# Helical minibinder variants against an Eggerthella TorD family chaperone

The binder covers a surface of loops and one helix on its target, a cytoplasmic chaperone of the TorD family from Eggerthella. The loops present proline, valine and aromatic side chains, while the helix carries a leucine among charged residues. The 64-residue binder lays two helices across this site.

Target sequence: MDDRMDAVKAELEAVSFVGETLAPFFLQDPRTGTAGAAFQAVAQLRAQEAADAWPFADGAEARHALSLMVNGLADGIDADDLVWEYRRLFVGPAPKPAPPWGSVYTDRECVVFGEGTLELRAWMRAHGVRRTTDERTPEDHIGLMLALMSYLARNQPDDLDEFLQIHLLTWSSHFLDQLVEAADHPFYEGLARLAKASLEGIQQARDIDVTYPRFYR

Starting binder sequence: MKKKLFLNYLEMFKDITDRTVGQLEMLAEETGGNVPPDIAIWIVENGAKALNILAKVMEEHKND

Modelled complex:
């Protein structure tokens, strides 16, 4: 009885760990952002040991992804190739090869602030979830959605599976496949692979059925 | 349309326009004397498309 409740709590803590750990790397510039400590923690990992401890993801996929991430930081977290790749992939203003917003993939016009963005906002309001005030990007940005996954797993676990089923898992693997292909730096290739493998493992562990929409890019 | 729903659409309108302006400002700041016109036009067009989506959603829910 207590062992089952401990297992449920441990699973939710692992979901929260995945979201909280990965979100900053999609949201924060490695040089000017607020995630310097997170980048340094990855740079100091032993990839095999980190992969053995990594939850949900297939072990071989986690090892490959974490090895890429660690190797990508071998020249430090302030290296120009790392910083300019972050800006190319996630900042703009030029068009991004794999834009990190769900509505870009699911809306016919392929734009940020599509109908999926409005649906997510409505869902968040209905479930008492507030938008973060320190981000200027729409709520369906992959980094914000990973942070929201972590928040829900910790604070509103009864809402977690619907959020994953309707708002995140419908597009995340499609986006992450494009990000793996678009990435020209091992850190961001590894990040995309690890996020994908982790979300697949979470979907399986939580037994979530996903109906995939039509993708317009 | 209920006021609460209208205020949600107003917030979306503000966010779309603020992002479009912010992207054009970033483009101007990051380029010297010659702003690339194709990127500027693309930013404006994406803002316009997002506003059109908002208008269509408002039309669909005008009696809510």
């Amino acid at each position: 009885m207590d062992d089952r409740m401990d297992a449920v709590k441990a699973e939710l803590e692992a979901v929260s760990f995945v979201g909280e750990t990965l979100a900053p790397f999609f949201l924060q510039d490695p040089r000017t952002g607020t995630a310097g400590a997170a980048f340094q923690a990855v740079a100091q990992l032993r990839a095999q040991e980190a992969a053995d401890a990594w939850p949900f993801a297939d072990g071989a996929e986690a090892r490959h992804a974490l090895s890429l991430m660690v190797n990508g930081l071998a020249d430090g977290i302030d290296a120009d190739d790392l910083v300019w790749e972050y800006r190319r992939l996630f900042v703009g203003p030029a068009p991004k090869p794999a834009p990190p917003w769900g509505s870009v993939y699911t809306d016919r016009e392929c734009v940020v602030f599509g109908e999926g963005t409005l649906e997510l906002r409505a869902w968040m309001r209905a479930h008492g979830v507030r938008r973060t005030t320190d981000e200027r990007t729409p709520e369906d940005h992959i980094g914000l959605m990973l942070a929201l996954m972590s928040y829900l797993a910790r604070n509103q676990p009864d809402d977690l599976d619907e959020f994953l089923q309707i708002h995140l898992l419908t597009w995340s693997s499609h986006f992450l496949d494009q990000l793996v292909e678009a990435a020209d730096h091992p850190f961001y290739e590894g990040l995309a692979r690890l996020a994908k493998a982790s979300l697949e493992g979470i979907q399986q562990a939580r037994d979530i059925d996903v109906t995939y929409p039509r993708f317009y890019r | 349309m209920k006021k609460k729903l209208f205020l949600n659409y107003l917030e979306m309108f503000k966010d779309i326009t603020d992002r479009t302006v912010g992207q054009l400002e970033m483009l101007a700041e990051e380029t010297g004397g010659n702003v690339p016109p194709d990127i500027a036009i693309w930013i404006v067009e994406n803002g316009a498309k997002a506003l059109n989506i908002l208008a269509k959603v408002m039309e669909e829910h005008k009696n809510d």

All structures and outcomes here come from comparing computer predictions, and none is measured. Each candidate is made from the parent sequence, meaning the best design so far, and is ranked against it. Changes always refer to the binder.

1. The candidate carries p.Tyr9Trp and p.Glu11Val in helix 1. Tyr9 grazes target Leu118, and Glu11 forms salt bridges with target Arg125 and Arg131. It comes out far behind in the prediction and is dropped. The binder cannot be placed reliably, so its new contacts are unknown. Lost charge pairing or the bulk of tryptophan could be responsible.

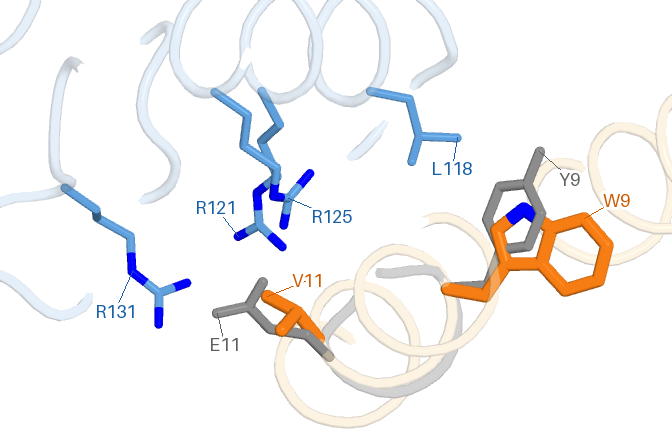
The p.Tyr9Trp and p.Glu11Val variant laid onto the parent's pose, with old side chains gray, new ones orange, and target Leu118, Arg121, Arg125 and Arg131 blue. The close-ups each come from a single predicted structure, whose polar contacts are dashed; only those that persist from model to model count as bonds in the text.

2. Further along helix 1 are p.Arg19Tyr and p.Thr20Tyr. Arg19 lies against target Trp101, Val112 and Phe113, near the like charge of Lys96, while Thr20 has no steady partner. The prediction puts this candidate far ahead, and it becomes the parent sequence. Tyr19 meets target Val112, Phe113 and Pro138, and Tyr20 rests on Val112 and hydrogen-bonds to its backbone. Binder Lys49 also gains a salt bridge to target Glu109. Relief of charge repulsion and a new anchor on the loop may both contribute.

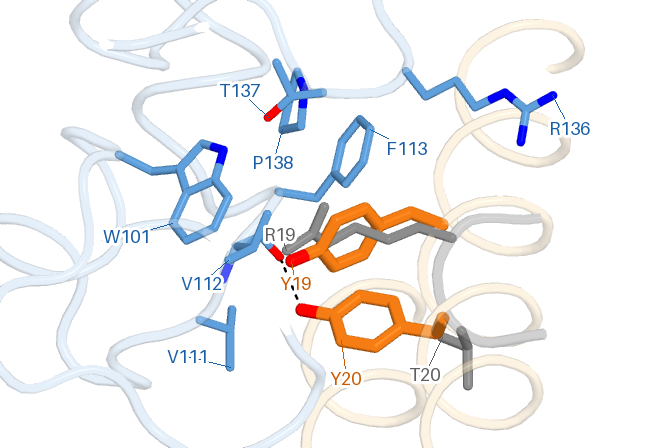
The p.Arg19Tyr and p.Thr20Tyr changes beside target Trp101, Val112, Phe113 and Pro138.

3. This candidate combines p.Ile16Phe and p.Leu27Thr in helix 1, where Ile16 contacts target Phe113 and Leu27 contacts target Pro93. It falls far behind in the prediction. Both new residues keep those partners, but binder Tyr20 loses its packing against target Val112, and the bridge from binder Lys49 opens. A larger ring at position 16 may displace the binder, although the threonine's effect cannot be separated.

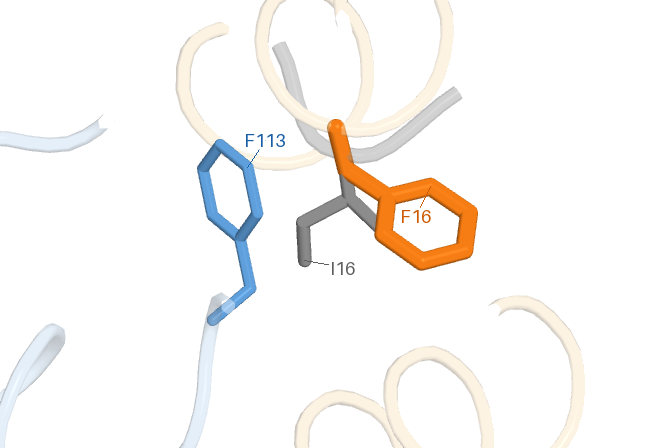
The p.Ile16Phe change next to target Phe113.

4. The changes p.Asn8Phe and p.Glu30His lie toward opposite ends of helix 1. Asn8 touches target Arg125, and Glu30 only skims target Gly92 and Pro93. The candidate comes out level, so the parent sequence stays. Phe8 spreads over target Leu118, Arg121, Ala122 and Arg125, whereas His30 finds no lasting contact. Covering more of the target helix brings no evident benefit in this pairing.

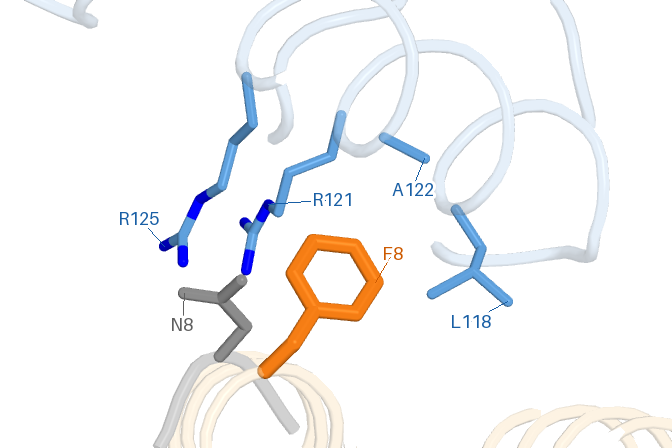
The p.Asn8Phe change with target Leu118, Arg121, Ala122 and Arg125.

5. Here p.Asn8Asp accompanies p.Met26Phe in helix 1. Asn8 sits against target Arg125, and Met26 against target Gly92 and Pro93. The prediction ranks candidate and parent about equally, and neither change is kept. Asp8 forms a salt bridge with Arg125 and Phe26 additionally reaches target Val91, while binder Met12 leaves target Phe113. The gains and loss may cancel, or may simply matter little.

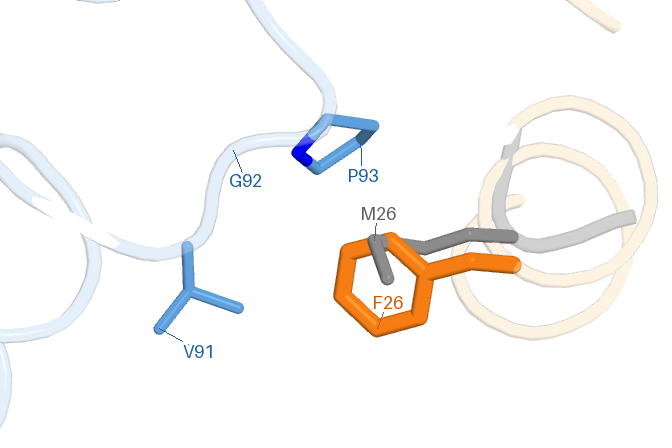
The p.Met26Phe change beside target Val91, Gly92 and Pro93.

6. Both p.Gln23Met and p.Leu27Glu face one target loop from helix 1: Gln23 brushes its Gly92 and Pro93, and Leu27 rests on Pro93. This pair comes out behind in the prediction. Met23 and Glu27 each touch Pro93, but binder Met12 and Ile39 lose target Phe113 and Ala94, respectively. One plausible cost is holding a carboxylate, which prefers water, against a nonpolar proline ring.

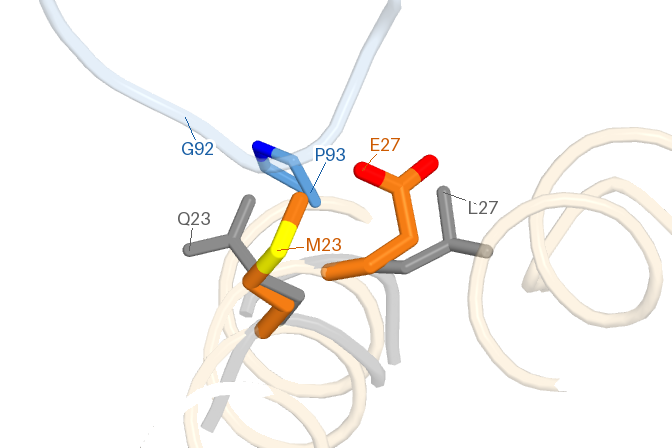
The p.Gln23Met and p.Leu27Glu changes near target Gly92 and Pro93.

7. In helix 2, the candidate has p.Ala50Phe and p.Leu54Met. Ala50 lies just within reach of target Val111, Val112 and Phe113, and Leu54 makes slight contact with target Leu118. The result is far behind the parent sequence, with no dependable predicted arrangement of the complex. Phenylalanine may need more room than the loop leaves at position 50, though the methionine could also contribute.

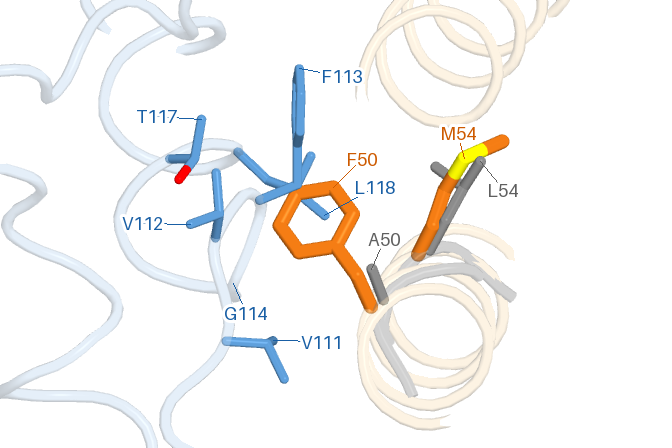
The p.Ala50Phe and p.Leu54Met variant laid onto the parent's pose, near target Val111, Val112, Phe113 and Leu118.

8. The changes p.Ile39Arg and p.Ile43Ala replace helix 2 isoleucines that contact target Ala94 and Pro93, respectively. In the prediction, the candidate lands behind. Arg39 hydrogen-bonds to the Pro93 backbone and lies on target Pro95, which binder Trp42 no longer covers. Ala43 has no steady contact. Although binder Tyr19 gains target Trp101 and binder Glu30 gains Pro93, the new contacts apparently do not make up for the disturbed nonpolar fit.

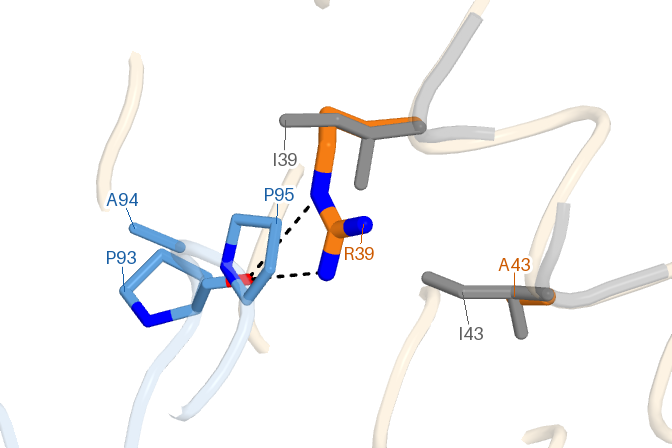
The p.Ile39Arg and p.Ile43Ala changes along target Pro93, Ala94 and Pro95.

9. Also in helix 2 are p.Trp42Glu and p.Asn46Ser. Trp42 covers target Ala94 and Pro95, and Asn46 meets target Val111. The candidate comes out behind. Glu42 and Ser46 scarcely reach Pro95 and Val111, and binder Ile39 loses Ala94, while binder Glu30 picks up target Pro93. Shrinking both side chains probably loosens the fit along these loops, but neither can be blamed alone.

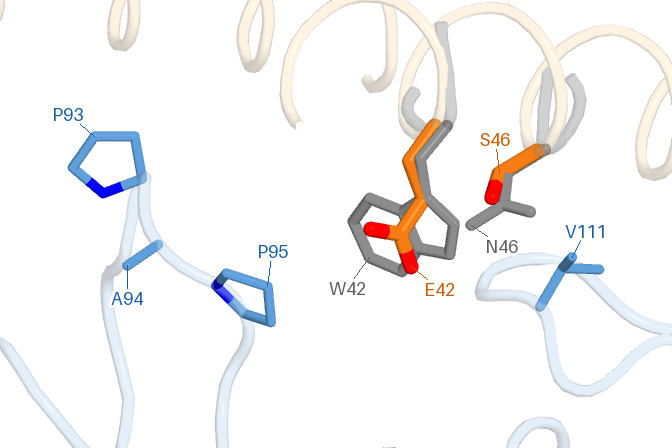
The p.Trp42Glu and p.Asn46Ser changes with target Pro93, Ala94, Pro95 and Val111.

10. This candidate pairs p.Met12Asp with p.Tyr19Trp in helix 1. Met12 touches target Phe113, Leu118 and Arg121, and Tyr19 touches target Val112, Phe113 and Pro138. It comes out ahead in the prediction and becomes the parent sequence. Asp12 keeps Leu118 and forms salt bridges with target Arg121 and Arg125, while Trp19 sits among target Trp101, Val112 and Pro138. Binder Asn8 gains a backbone hydrogen bond with Arg125, and binder Gln23 and Leu54 settle against target Pro93 and Leu118, although Tyr20 loses its packing on Val112. Matching an acid to the arginines is a likely benefit, possibly helped by the broader ring.

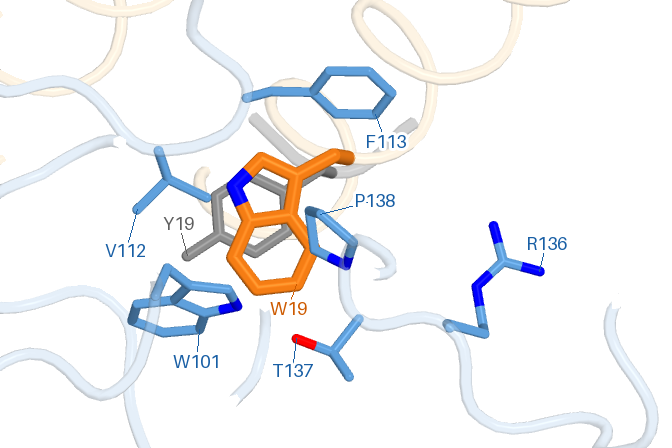
The p.Tyr19Trp change among target Trp101, Val112, Phe113 and Pro138.

11. The changes are p.Leu27Ala in helix 1 and p.Lys49His in helix 2. Leu27 contacts target Pro93, while Lys49 lies along target Val111 and Glu109 and pairs with the latter's charge. The prediction is essentially unchanged, and the parent sequence stands. Both replacements retain those neighbours, but the salt bridge goes, and binder Ile39 and Ile53 lose target Ala94 and Glu109. Neither the bridge nor a large residue at 27 seems essential.

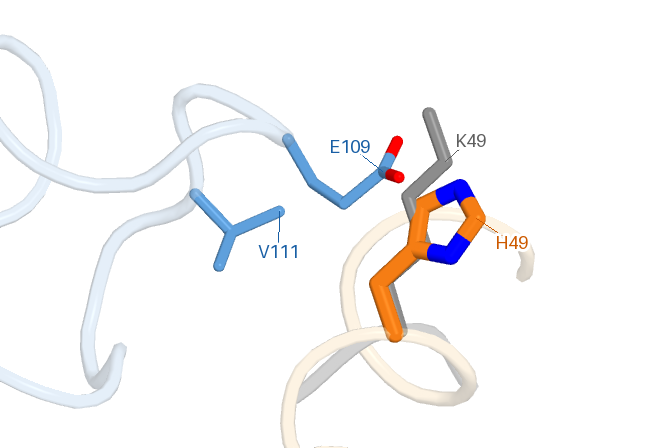
The p.Lys49His change beside target Glu109 and Val111.

12. Helix 2 receives p.Ile43Thr and p.Glu60Asn. Ile43 now only grazes target Pro93, and Glu60 sits near the like charge of target Glu115. Candidate and parent finish level, so neither change carries forward. Thr43 still grazes Pro93, and Asn60 has no stable partner. The repulsion near the binder's end may be too weak to matter.

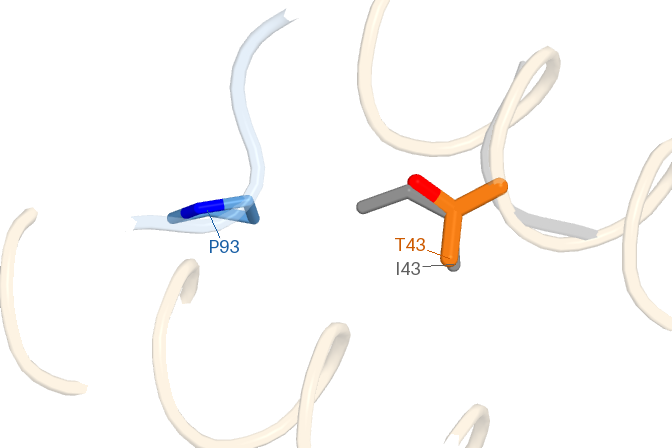
The p.Ile43Thr change near target Pro93.

13. In helix 1, p.Trp19Tyr comes with p.Val21Ile. Trp19 contacts target Trp101, Val112 and Pro138, whereas Val21 makes no consistent target contact. The candidate draws level in the prediction and is not adopted. Tyr19 keeps Val112 and Pro138 but gives up Trp101, and Ile21 stays off the target. Either aromatic residue appears to serve at position 19.

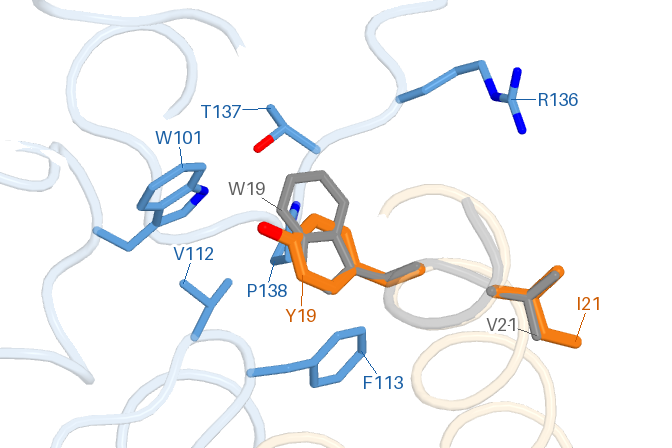
The p.Trp19Tyr and p.Val21Ile changes with target Trp101, Val112, Phe113 and Pro138.

14. The same p.Trp19Tyr change is combined with p.Met26Phe. Trp19 lies against target Trp101, Val112 and Pro138, and Met26 against target Gly92 and Pro93. The prediction shows little difference, leaving the parent sequence in place. Tyr19 again loses Trp101, and Phe26 adds target Val91. Both returns to tyrosine suggest that Asp12 supplies much of the gain in candidate 10, though neither tests this in isolation.

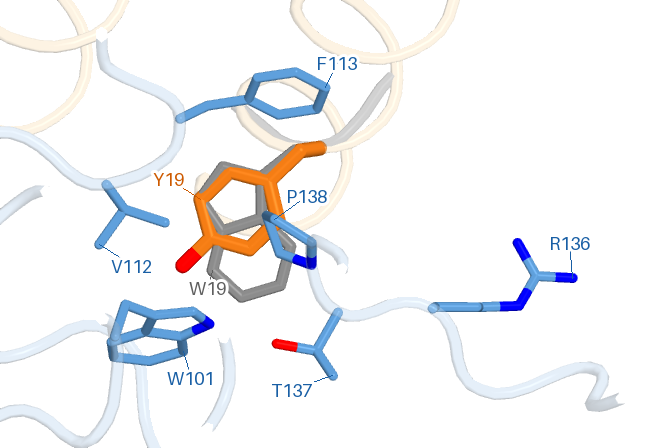
The p.Trp19Tyr change beside target Trp101, Val112, Phe113 and Pro138.

15. The candidate has p.Asn8Glu in helix 1 and p.Trp42Arg in helix 2. Asn8 meets target Arg125 through packing and a backbone hydrogen bond, and Trp42 rests on target Pro95. It comes out about even and is not kept. Glu8 preserves both interactions, while Arg42 hardly reaches Pro95. Binder Gln23 leaves target Pro93, and binder Met26 shifts from Gly92 and Pro93 to Val91. This loop seems to tolerate some rearrangement.

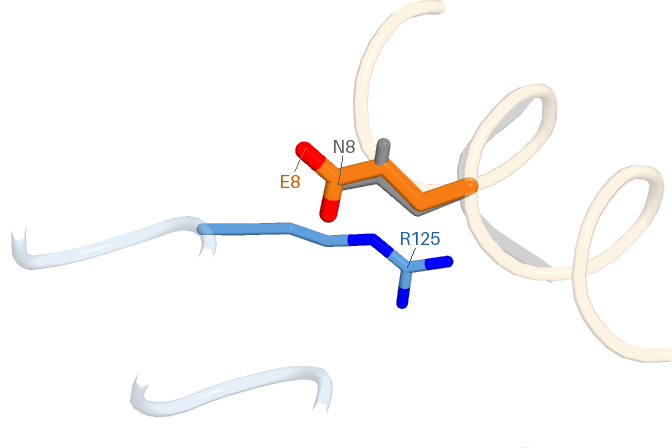
The p.Asn8Glu change next to target Arg125.

16. The changes are p.Met26Trp in helix 1 and p.Ala50Tyr in helix 2. Met26 contacts target Gly92 and Pro93, and Ala50 lightly touches target Val111, Val112 and Phe113. The prediction places this candidate far behind. Trp26 adds target Val91, and Tyr50 presses on target Phe113 and Leu118. Phe113 exchanges its contact with binder Asp15 for one with Trp19, and binder Ile43 gains Pro93. As in candidate 7, a ring at position 50 may crowd the central loop, though a cost from Trp26 cannot be excluded.

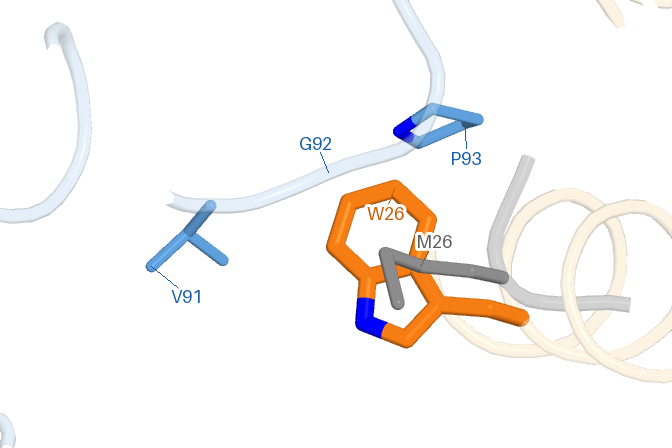
The p.Met26Trp change with target Val91, Gly92 and Pro93.

Candidate 10 is the best design overall. It differs from the start by p.Met12Asp, p.Arg19Trp and p.Thr20Tyr, comes out far ahead of it in the prediction, and has a confidently modelled interface.

Final binder sequence: MKKKLFLNYLEDFKDITDWYVGQLEMLAEETGGNVPPDIAIWIVENGAKALNILAKVMEEHKND

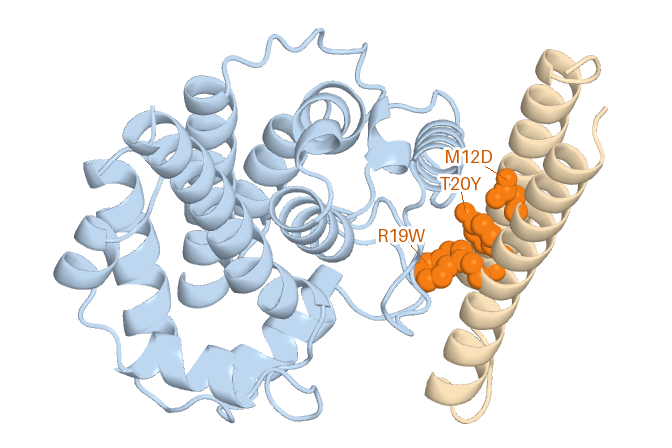
The whole final complex, with the target pale blue, the binder pale orange, and side chains that differ from the start as orange spheres.

Against this target, the predictions favor aromatic residues on the loop bearing Val112 and Phe113: tryptophan or tyrosine at binder position 19, and tyrosine at 20 to hydrogen-bond with the loop backbone. Beside them, binder Ile16 fits against Phe113. They also favor acids at binder positions 11, 12 and 15, facing target Arg121 and Arg125. Mostly nonpolar side chains at 26, 27, 39 and 42 cover target Gly92 to Pro95, binder Asn46 meets target Val111, and aliphatic residues at 53, 54 and 57 extend the interface toward target Leu118.

Binder positions 8, 26, 49 and 60 accept some substitutions with little predicted effect. Because changes come in pairs, what to avoid is an inference: aromatic bulk at 16 or 50, an acid at 27, losing the acid at 11 while enlarging 9, and replacing the loop contacts of 39 and 43, or 42 and 46, together.